# Binding a basic, greasy groove on a helix-turn-helix regulator

The target is a helix-turn-helix transcriptional regulator from Burkholderiales, a class of protein that typically binds DNA. The site poses a mixed chemical problem: greasy side chains lie beside a crowd of arginines and lysines. A binder must bury the first without leaving the second unanswered. No laboratory measurement informs what follows; the structures and the effects on binding are all computed predictions.

Target sequence: MYDFPVRTAMQLPIFVRAFRKQAGYTQAQAAVRLGVTQQSYSALERNADKMSAERLLQVLSIFGADVILRDRTAYLKEQKLREQDEPALLW

Starting binder, a minibinder of 67 residues: SRPLTREERETAASSLYMIGILAEDEDEDDRAAAREGLERLREYLGDRATAPFVEAMDEIEAALARR

In silico complex, binder last:
């Protein structure tokens, strides 16, 4: 799977940089796509934990990274039900 | 200290993956970012880091030191 949980904003600078590199963009190329100078892009990337949600979504979209919102309560409830409903556990 | 939760282990694993990508890059700025990321990950895990995480972090640190 290609899902990488992000739970704290402090993870964002390393993640955004890694997604850019994997997408094959230099900072200059990313800056062009975002409509900013390279210097401004470099600062945004270094401070990705302080990006607005709108800006972060724009940047991740450029790099082909999807943002998935997970309902943790429903997810954990389903995980517990699967553990309890395994045929060996019930029968 | 208490064991890592499943969520904390997933957070650490995803961070290690991204740090590893940057640690092997030719760009010195990427390696510098990896060093900073590794430092923050060690702080996040503290003494709760299990052997596999410690081993992985040490391997990345060794790769960074080789240049």
């Amino acid at each position: 799977m290609y899902d990488f949980p992000v739970r704290t904003a402090m993870q964002l600078p390393i993640f955004v940089r890694a997604f850019r590199k994997q997408a094959g963009y230099t900072q200059a190329q990313a800056a062009v796509r975002l409509g900013v100078t390279q210097q401004s892009y470099s600062a945004l990337e270094r401070n990705a934990d302080k990006m607005s949600a709108e800006r972060l979504l724009q940047v991740l979209s450029i790099f082909g990274a999807d943002v998935i919102l997970r309902d943790r309560t429903a997810y954990l409830k389903e995980q517990k039900l699967r553990e309890q409903d395994e045929p060996a556990l019930l029968w | 200290s208490r064991p890592l939760t499943r969520e904390e282990r997933e957070t650490a694993a995803s961070s290690l993956y991204m740090i590893g990508i940057l640690a092997e890059d030719e760009d010195e700025d990427d390696r510098a970012a990896a060093r900073e990321g590794l430092e923050r990950l060690r702080e996040y895990l503290g003494d709760r880091a299990t052997a596999p995480f410690v081993e992985a972090m040490d391997e990345i640190e060794a790769a960074l030191a080789r240049r």

In the starting model, the binder's helix 1 supplies most of the contacts. Its M18 sits among the target's F4, F15, A18 and F19, while L22 meets I14, R17 and A18. Acidic residues face the basic ones: E10 pairs with the target's R7, D25 with K21, and D30 with R17 and K21.

Each round tries one mutation on the reference, meaning the best design so far. A mutation is carried forward only if the predicted binding improves.

## Helix 1 against the greasy groove, and the edge near M10

Round 1. State how the I19R mutation, in helix 1, alters the interaction between the binder and the target.

Prediction: The interaction is diminished, and the reference stays as it was. I19 rests against the target's I14, whereas R19 cannot be placed with confidence. A likely reason is that a charged side chain is a poor partner for isoleucine.

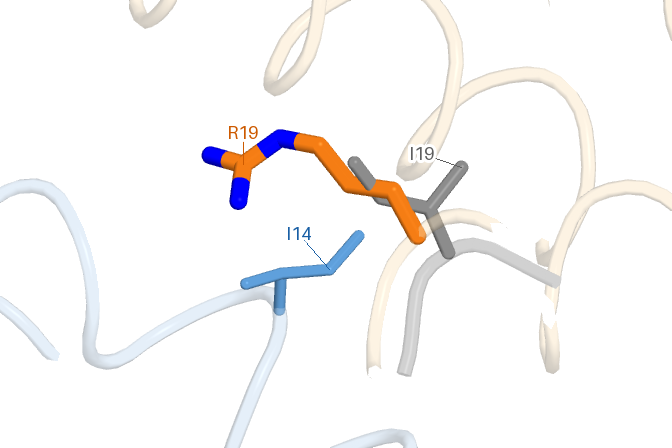
Close-up of I19R, with the old side chain in gray, the new one in orange and the target's I14 in blue. In every panel, a dashed line is a polar contact in that particular model; only those that persist from model to model count as bonds in the text.

Round 2. True or false: R40L, in helix 2, makes the binder a weaker binder of the target.

Prediction: False; binding barely shifts, and R40 is kept. R40 touches the target's M10, and L40 finds no lasting partner. The binder's T11 also loses its hydrogen bond to R7. The contact with M10 seems to contribute little here.

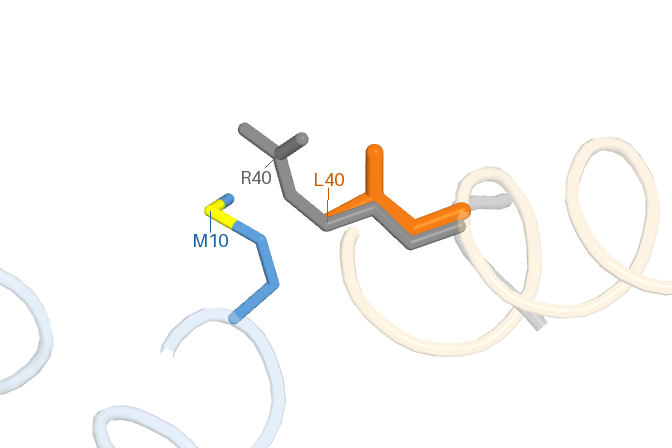
Close-up of R40L, showing the target's M10.

Round 3. Is the S15D variant, changed in helix 1, a poorer binder of the target than the reference?

Prediction: No, it is a far better binder, and S15D joins the reference. S15 hydrogen-bonds to the target's Q11; D15 keeps that bond and also lies against F15. Nearby, Y17 gains contacts with M1 and Q22, and the side chain of S14 switches its hydrogen bond from the backbone of P5 to that of D3. E10 loses its salt bridge with R7, and R40 its packing against M10. An added negative charge probably suits this basic surface, although D15 forms no salt bridge of its own.

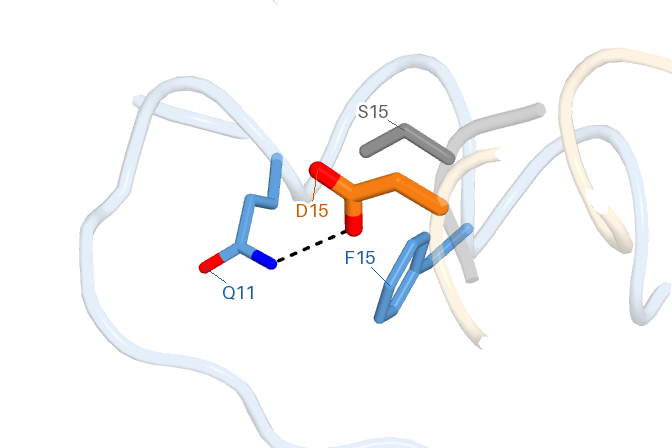
Close-up of S15D, showing the target's Q11 and F15.

Round 4. After M18A, in the middle of helix 1, how well does this binder bind?

Prediction: Probably much less well than before, so M18 stays. M18 fills a space lined by the target's F4, F15, A18 and F19, and the model gives A18 of the binder no dependable position. Alanine is presumably too small to replace that buried surface.

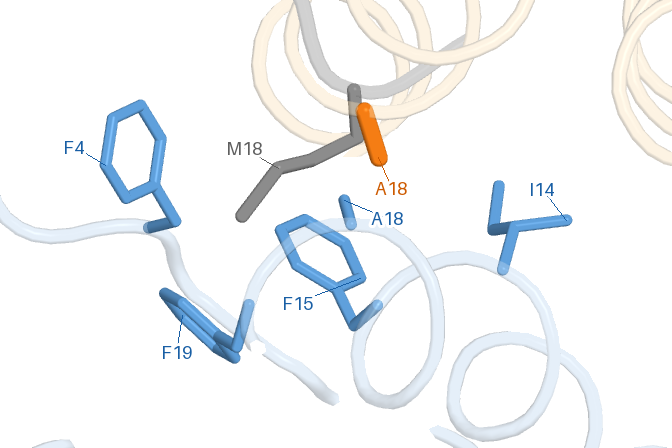
Close-up of M18A, showing the target's F4, I14, F15, A18 and F19.

## Helix 2 and the neighboring turn of helix 1

Round 5. Would D29L, in helix 2, likely compromise the hold of the binder on the target?

Prediction: Yes, likely compromising it badly; D29 is retained. D29 only grazes the target's R17, and L29 settles against nothing. Elsewhere R6 gains a contact with E83, while R40 loses its hydrogen bond to the backbone of M10. Losing a negative charge near an arginine may hurt, but these contacts do not account for so large a drop.

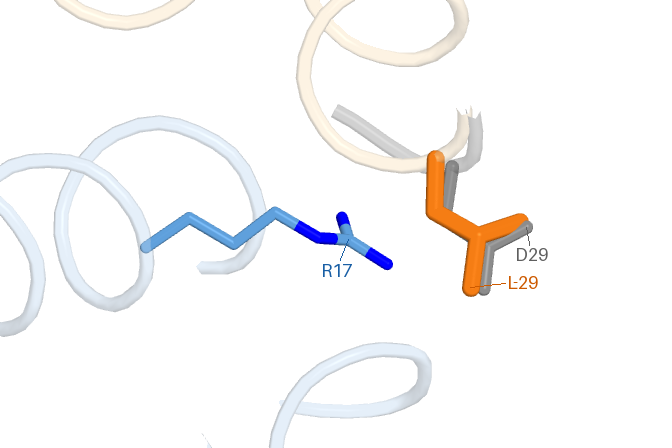
Close-up of D29L, showing the target's R17.

Round 6. What is the expected affinity change for the R40E variant, altered in helix 2?

Prediction: A decrease, so R40 remains. In the current reference, R40's side chain hydrogen-bonds to the backbone of the target's M10; E40 makes no lasting contact. The side-chain hydrogen bonds from S14 to the backbone of D3 and from Y17 to Q22 vanish too. The reversed charge may be what separates this result from that of R40L, though that mutation was tried on an earlier reference.

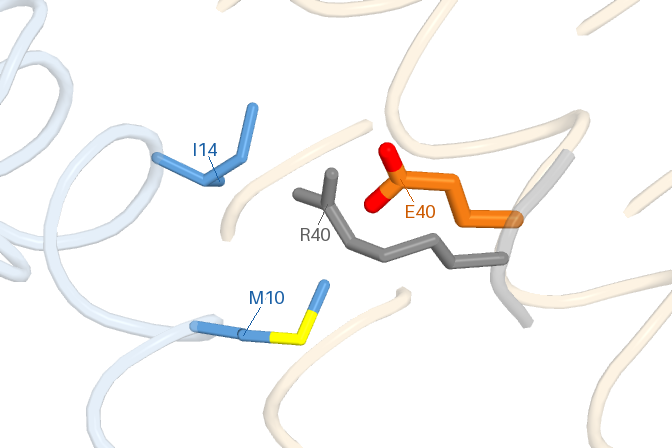
Close-up of R40E, showing the target's M10 and I14.

Round 7. State how the S14Y mutation, in helix 1, alters the interaction between the binder and the target.

Prediction: The interaction is greatly diminished, and S14 is kept. S14 touches the target's F4 and its side chain hydrogen-bonds to the backbone of D3. Y14 has no reliable placement. Tyrosine is much larger than serine, and the space here is probably too tight for it.

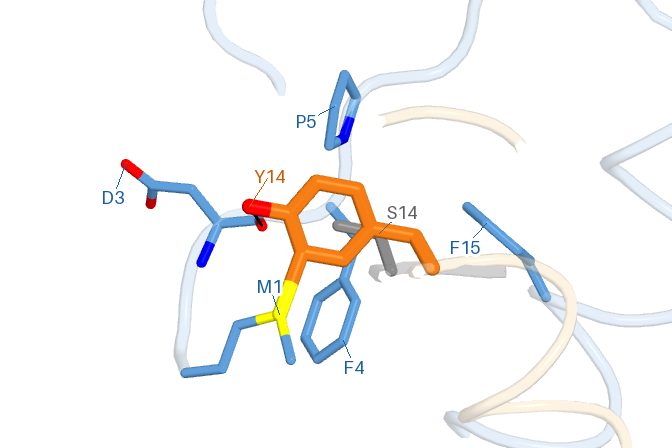
Close-up of S14Y, showing the target's M1, D3, F4, P5 and F15.

Round 8. True or false: G37E, in helix 2, makes the binder a weaker binder of the target.

Prediction: True, it becomes much weaker, and G37 stays. G37 comes only just within reach of the target's I14, and E37 cannot be positioned with any certainty. Glutamate brings both bulk and charge to a spot beside a greasy residue, which likely explains the loss.

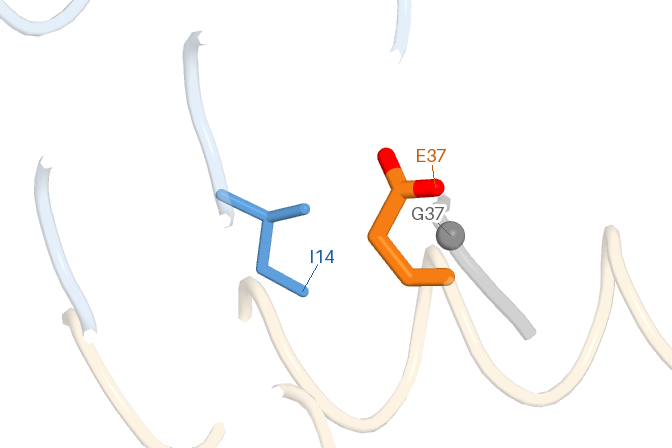
Close-up of G37E, showing the target's I14.

## The target's tail at W91 and the lysine at K21

Round 9. Is the R9L variant, changed in helix 1, a poorer binder of the target than the reference?

Prediction: Yes, a poorer binder, so R9 is kept. R9 lies against the target's W91 and its side chain hydrogen-bonds to that residue's backbone; L9 does neither. S14, Y17 and R40 also lose contacts with D3, M1 and M10. Leucine's side chain cannot form hydrogen bonds, a plausible part of the cost.

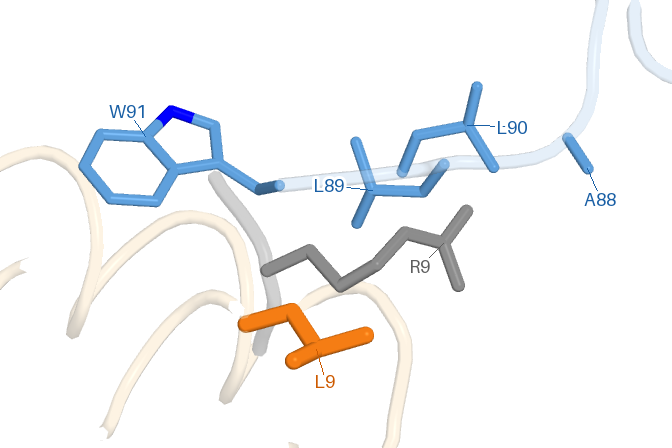
Close-up of R9L, showing the target's A88, L89, L90 and W91.

Round 10. After R9V, at the same position, how well does this binder bind?

Prediction: Probably less well than before, and R9 stays again. V9, like L9, gives up both contacts with the target's W91, and S14 again loses its hydrogen bond to the backbone of D3. Two greasy replacements of different size fare alike, which suggests that arginine's polar character matters here.

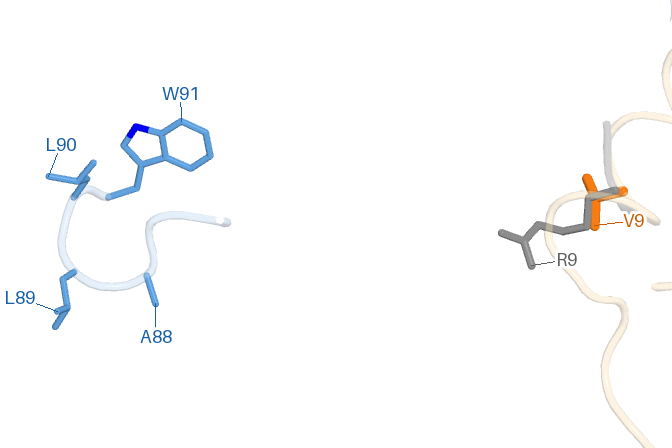
Close-up of R9V, showing the target's A88, L89, L90 and W91.

Round 11. Would D25S, in the loop after helix 1, likely compromise the hold of the binder on the target?

Prediction: Unlikely; the hold probably stays about the same, and D25 is kept. D25 forms a salt bridge with the target's K21, while S25 merely touches it. S14, Y17 and R40 each lose a contact as well. This salt bridge seems to add little, perhaps because it is exposed to water.

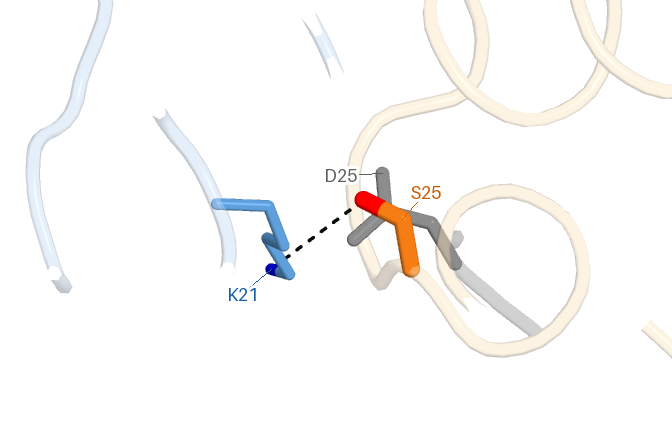
Close-up of D25S, showing the target's K21.

## The upper and lower turns of helix 1, and helix 3

Round 12. What is the expected affinity change for the T11I variant, altered in helix 1?

Prediction: An increase, and T11I joins S15D in the reference. T11 hydrogen-bonds to the target's R7; I11 instead lies against P5 and R7. S14 loses its bond to the backbone of D3, and I21 its contact with A18. The greasier side chain probably suits proline and the carbon-rich stem of arginine.

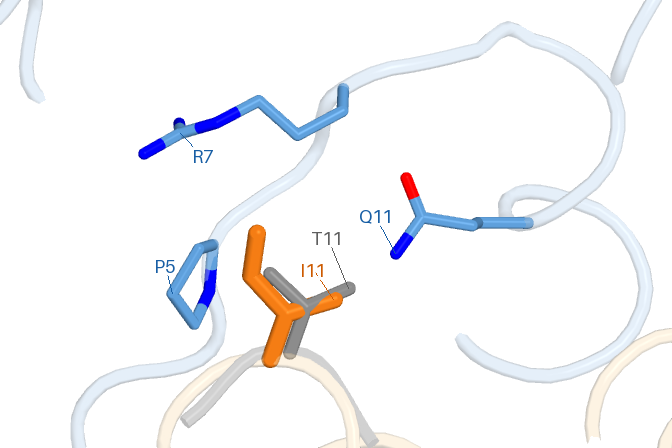
Close-up of T11I, showing the target's P5, R7 and Q11.

Round 13. State how the I21H mutation, in helix 1, alters the interaction between the binder and the target.

Prediction: The interaction is greatly diminished, so I21 remains. I21 sits against the target's Q22, and H21 has no trustworthy position. Histidine is more polar than isoleucine, which may weaken its burial, but one lost contact hardly explains the size of the drop.

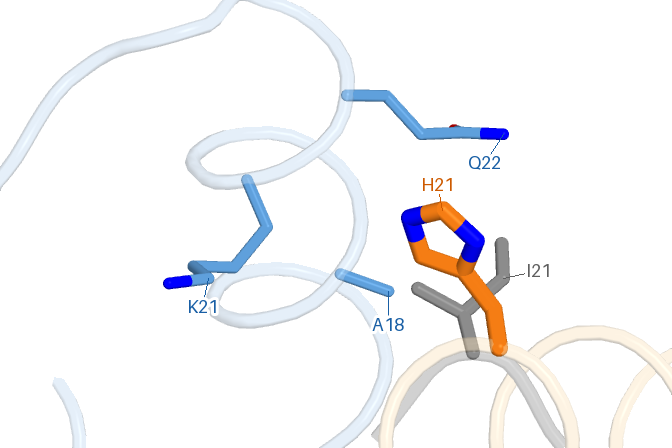
Close-up of I21H, showing the target's A18, K21 and Q22.

Round 14. True or false: P52A, in helix 3, makes the binder a weaker binder of the target.

Prediction: False; its binding barely shifts, and P52 is kept. P52 leans on the target's W91, and the smaller A52 does not hold that contact. Its loss appears to be affordable.

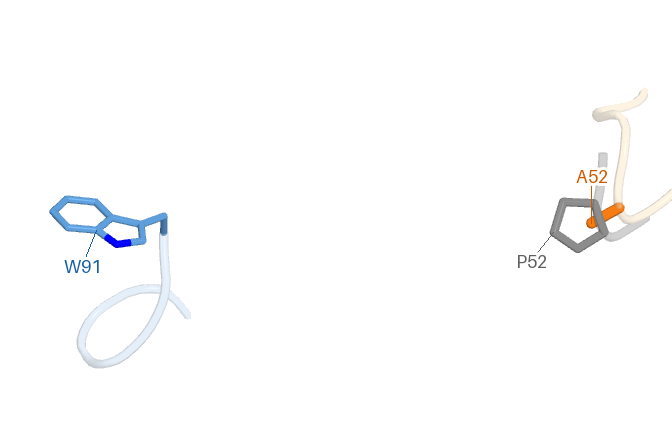
Close-up of P52A, showing the target's W91.

## The charged rim and the core beside it

Round 15. Is the D30Y variant, changed in helix 2, a poorer binder of the target than the reference?

Prediction: Yes, a far poorer binder, and D30 stays. D30 forms salt bridges with the target's R17 and K21, despite lying close to the like-charged E45. Y30 rests on R17 and hydrogen-bonds to E45. R6 gains a salt bridge with E86, and Y17 loses M1. Giving up a negative charge between two basic residues probably outweighs the relief near E45.

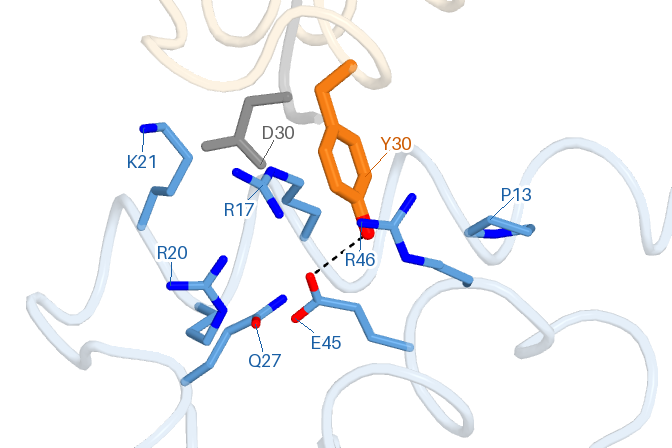
Close-up of D30Y, showing the target's P13, R17, R20, K21, Q27, E45 and R46.

Round 16. After R40E, now tried on the reference carrying S15D and T11I, how well does this binder bind?

Prediction: Probably much less well than before, so R40 is kept. R40 both touches the target's M10 and hydrogen-bonds through its side chain to M10's backbone; E40 keeps neither. A33 gains contact with R17, without rescuing the design. As before, a negative charge seems unsuited to this spot.

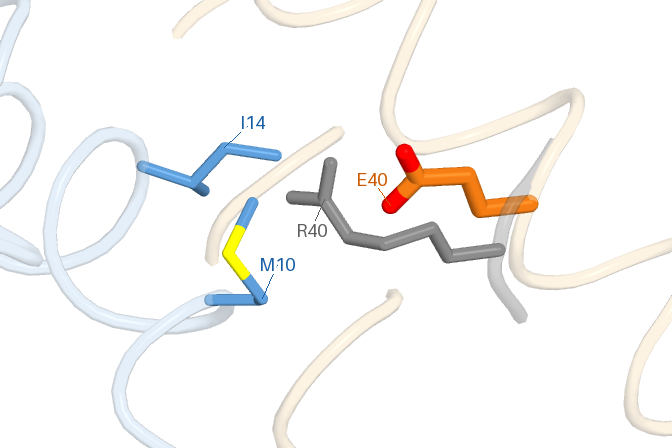
Close-up of R40E on the later reference, showing the target's M10 and I14.

Round 17. Would E7W, near the start of helix 1, likely compromise the hold of the binder on the target?

Prediction: Yes, likely compromising it, and E7 remains. E7 forms salt bridges with the target's R7 and R72. W7 lies against P5, R70 and R72 instead. The new contacts probably do not repay the lost charge pairing.

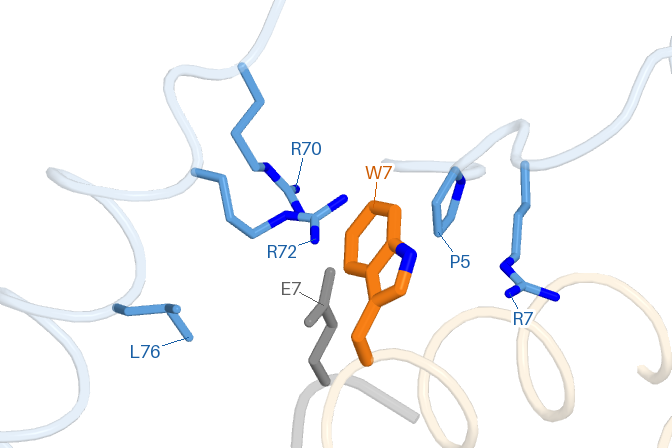
Close-up of E7W, showing the target's P5, R7, R70, R72 and L76.

Round 18. What is the expected affinity change for the L22V variant, altered in helix 1?

Prediction: An increase, and L22V is carried forward. V22 touches the same target residues as L22 did: I14, R17 and A18. The differences lie elsewhere, as R6 gains a salt bridge with E86, I19 meets I14 and I21 meets A18. The slimmer side chain may let its neighbors settle closer, though the contacts do not prove it.

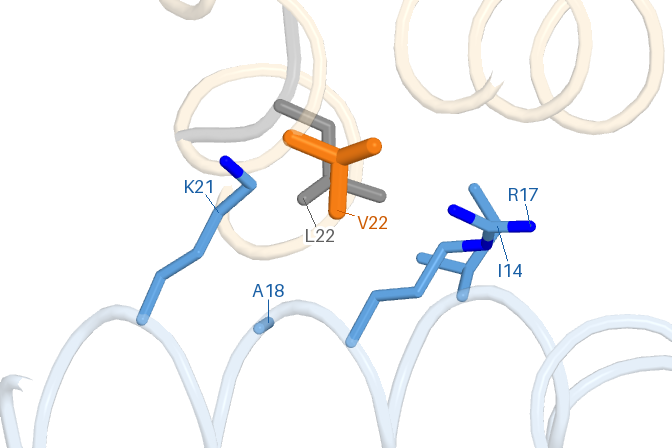
Close-up of L22V, showing the target's I14, R17, A18 and K21.

## The whole interface

The overall best design is the last reference, carrying S15D, T11I and L22V. It is predicted to bind far better than the starting binder.

Final binder sequence: SRPLTREEREIAASDLYMIGIVAEDEDEDDRAAAREGLERLREYLGDRATAPFVEAMDEIEAALARR

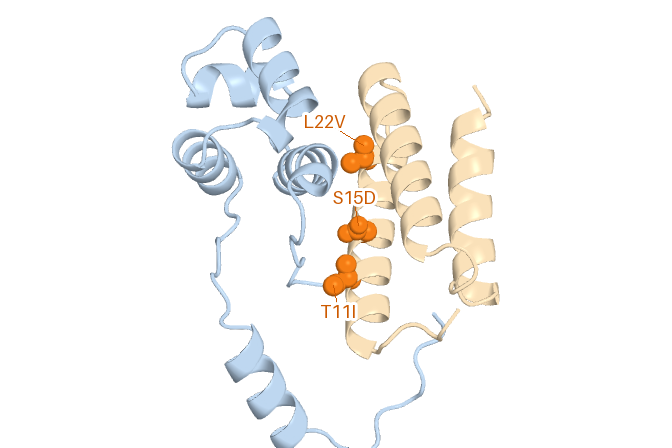
The whole final complex, with the target in pale blue, the binder in pale orange and the side chains that differ from the start as orange spheres.

## What this target wants from a binder

The predictions favor a greasy stripe along helix 1. Position 18 wants a side chain with methionine's reach, not alanine. Positions 19 and 21 favor isoleucine over the arginine and histidine tried there, and position 11 favors isoleucine over threonine. At position 22 valine is preferred to leucine, so more bulk is not always better. Position 14 favors a small serine over tyrosine, and position 37 in helix 2 favors glycine over glutamate.

Around that stripe, the target's basic residues call for acids. The predictions favor aspartate at 15 and 30 and glutamate at 7. Aspartate is also preferred at 29, for reasons the contacts leave unclear. Not every charge pair counts equally: serine at 25 costs almost nothing.

Arginine is favored at 9, where both greasy replacements lose ground. At 40, glutamate is the choice to avoid; leucine was tolerated, but only in the starting design. Position 52 accepts alanine as readily as proline.

One caution applies throughout. The bond between S14 and the backbone of D3 disappears in improved and weakened designs alike, so a single lost contact is a poor guide to the predicted outcome.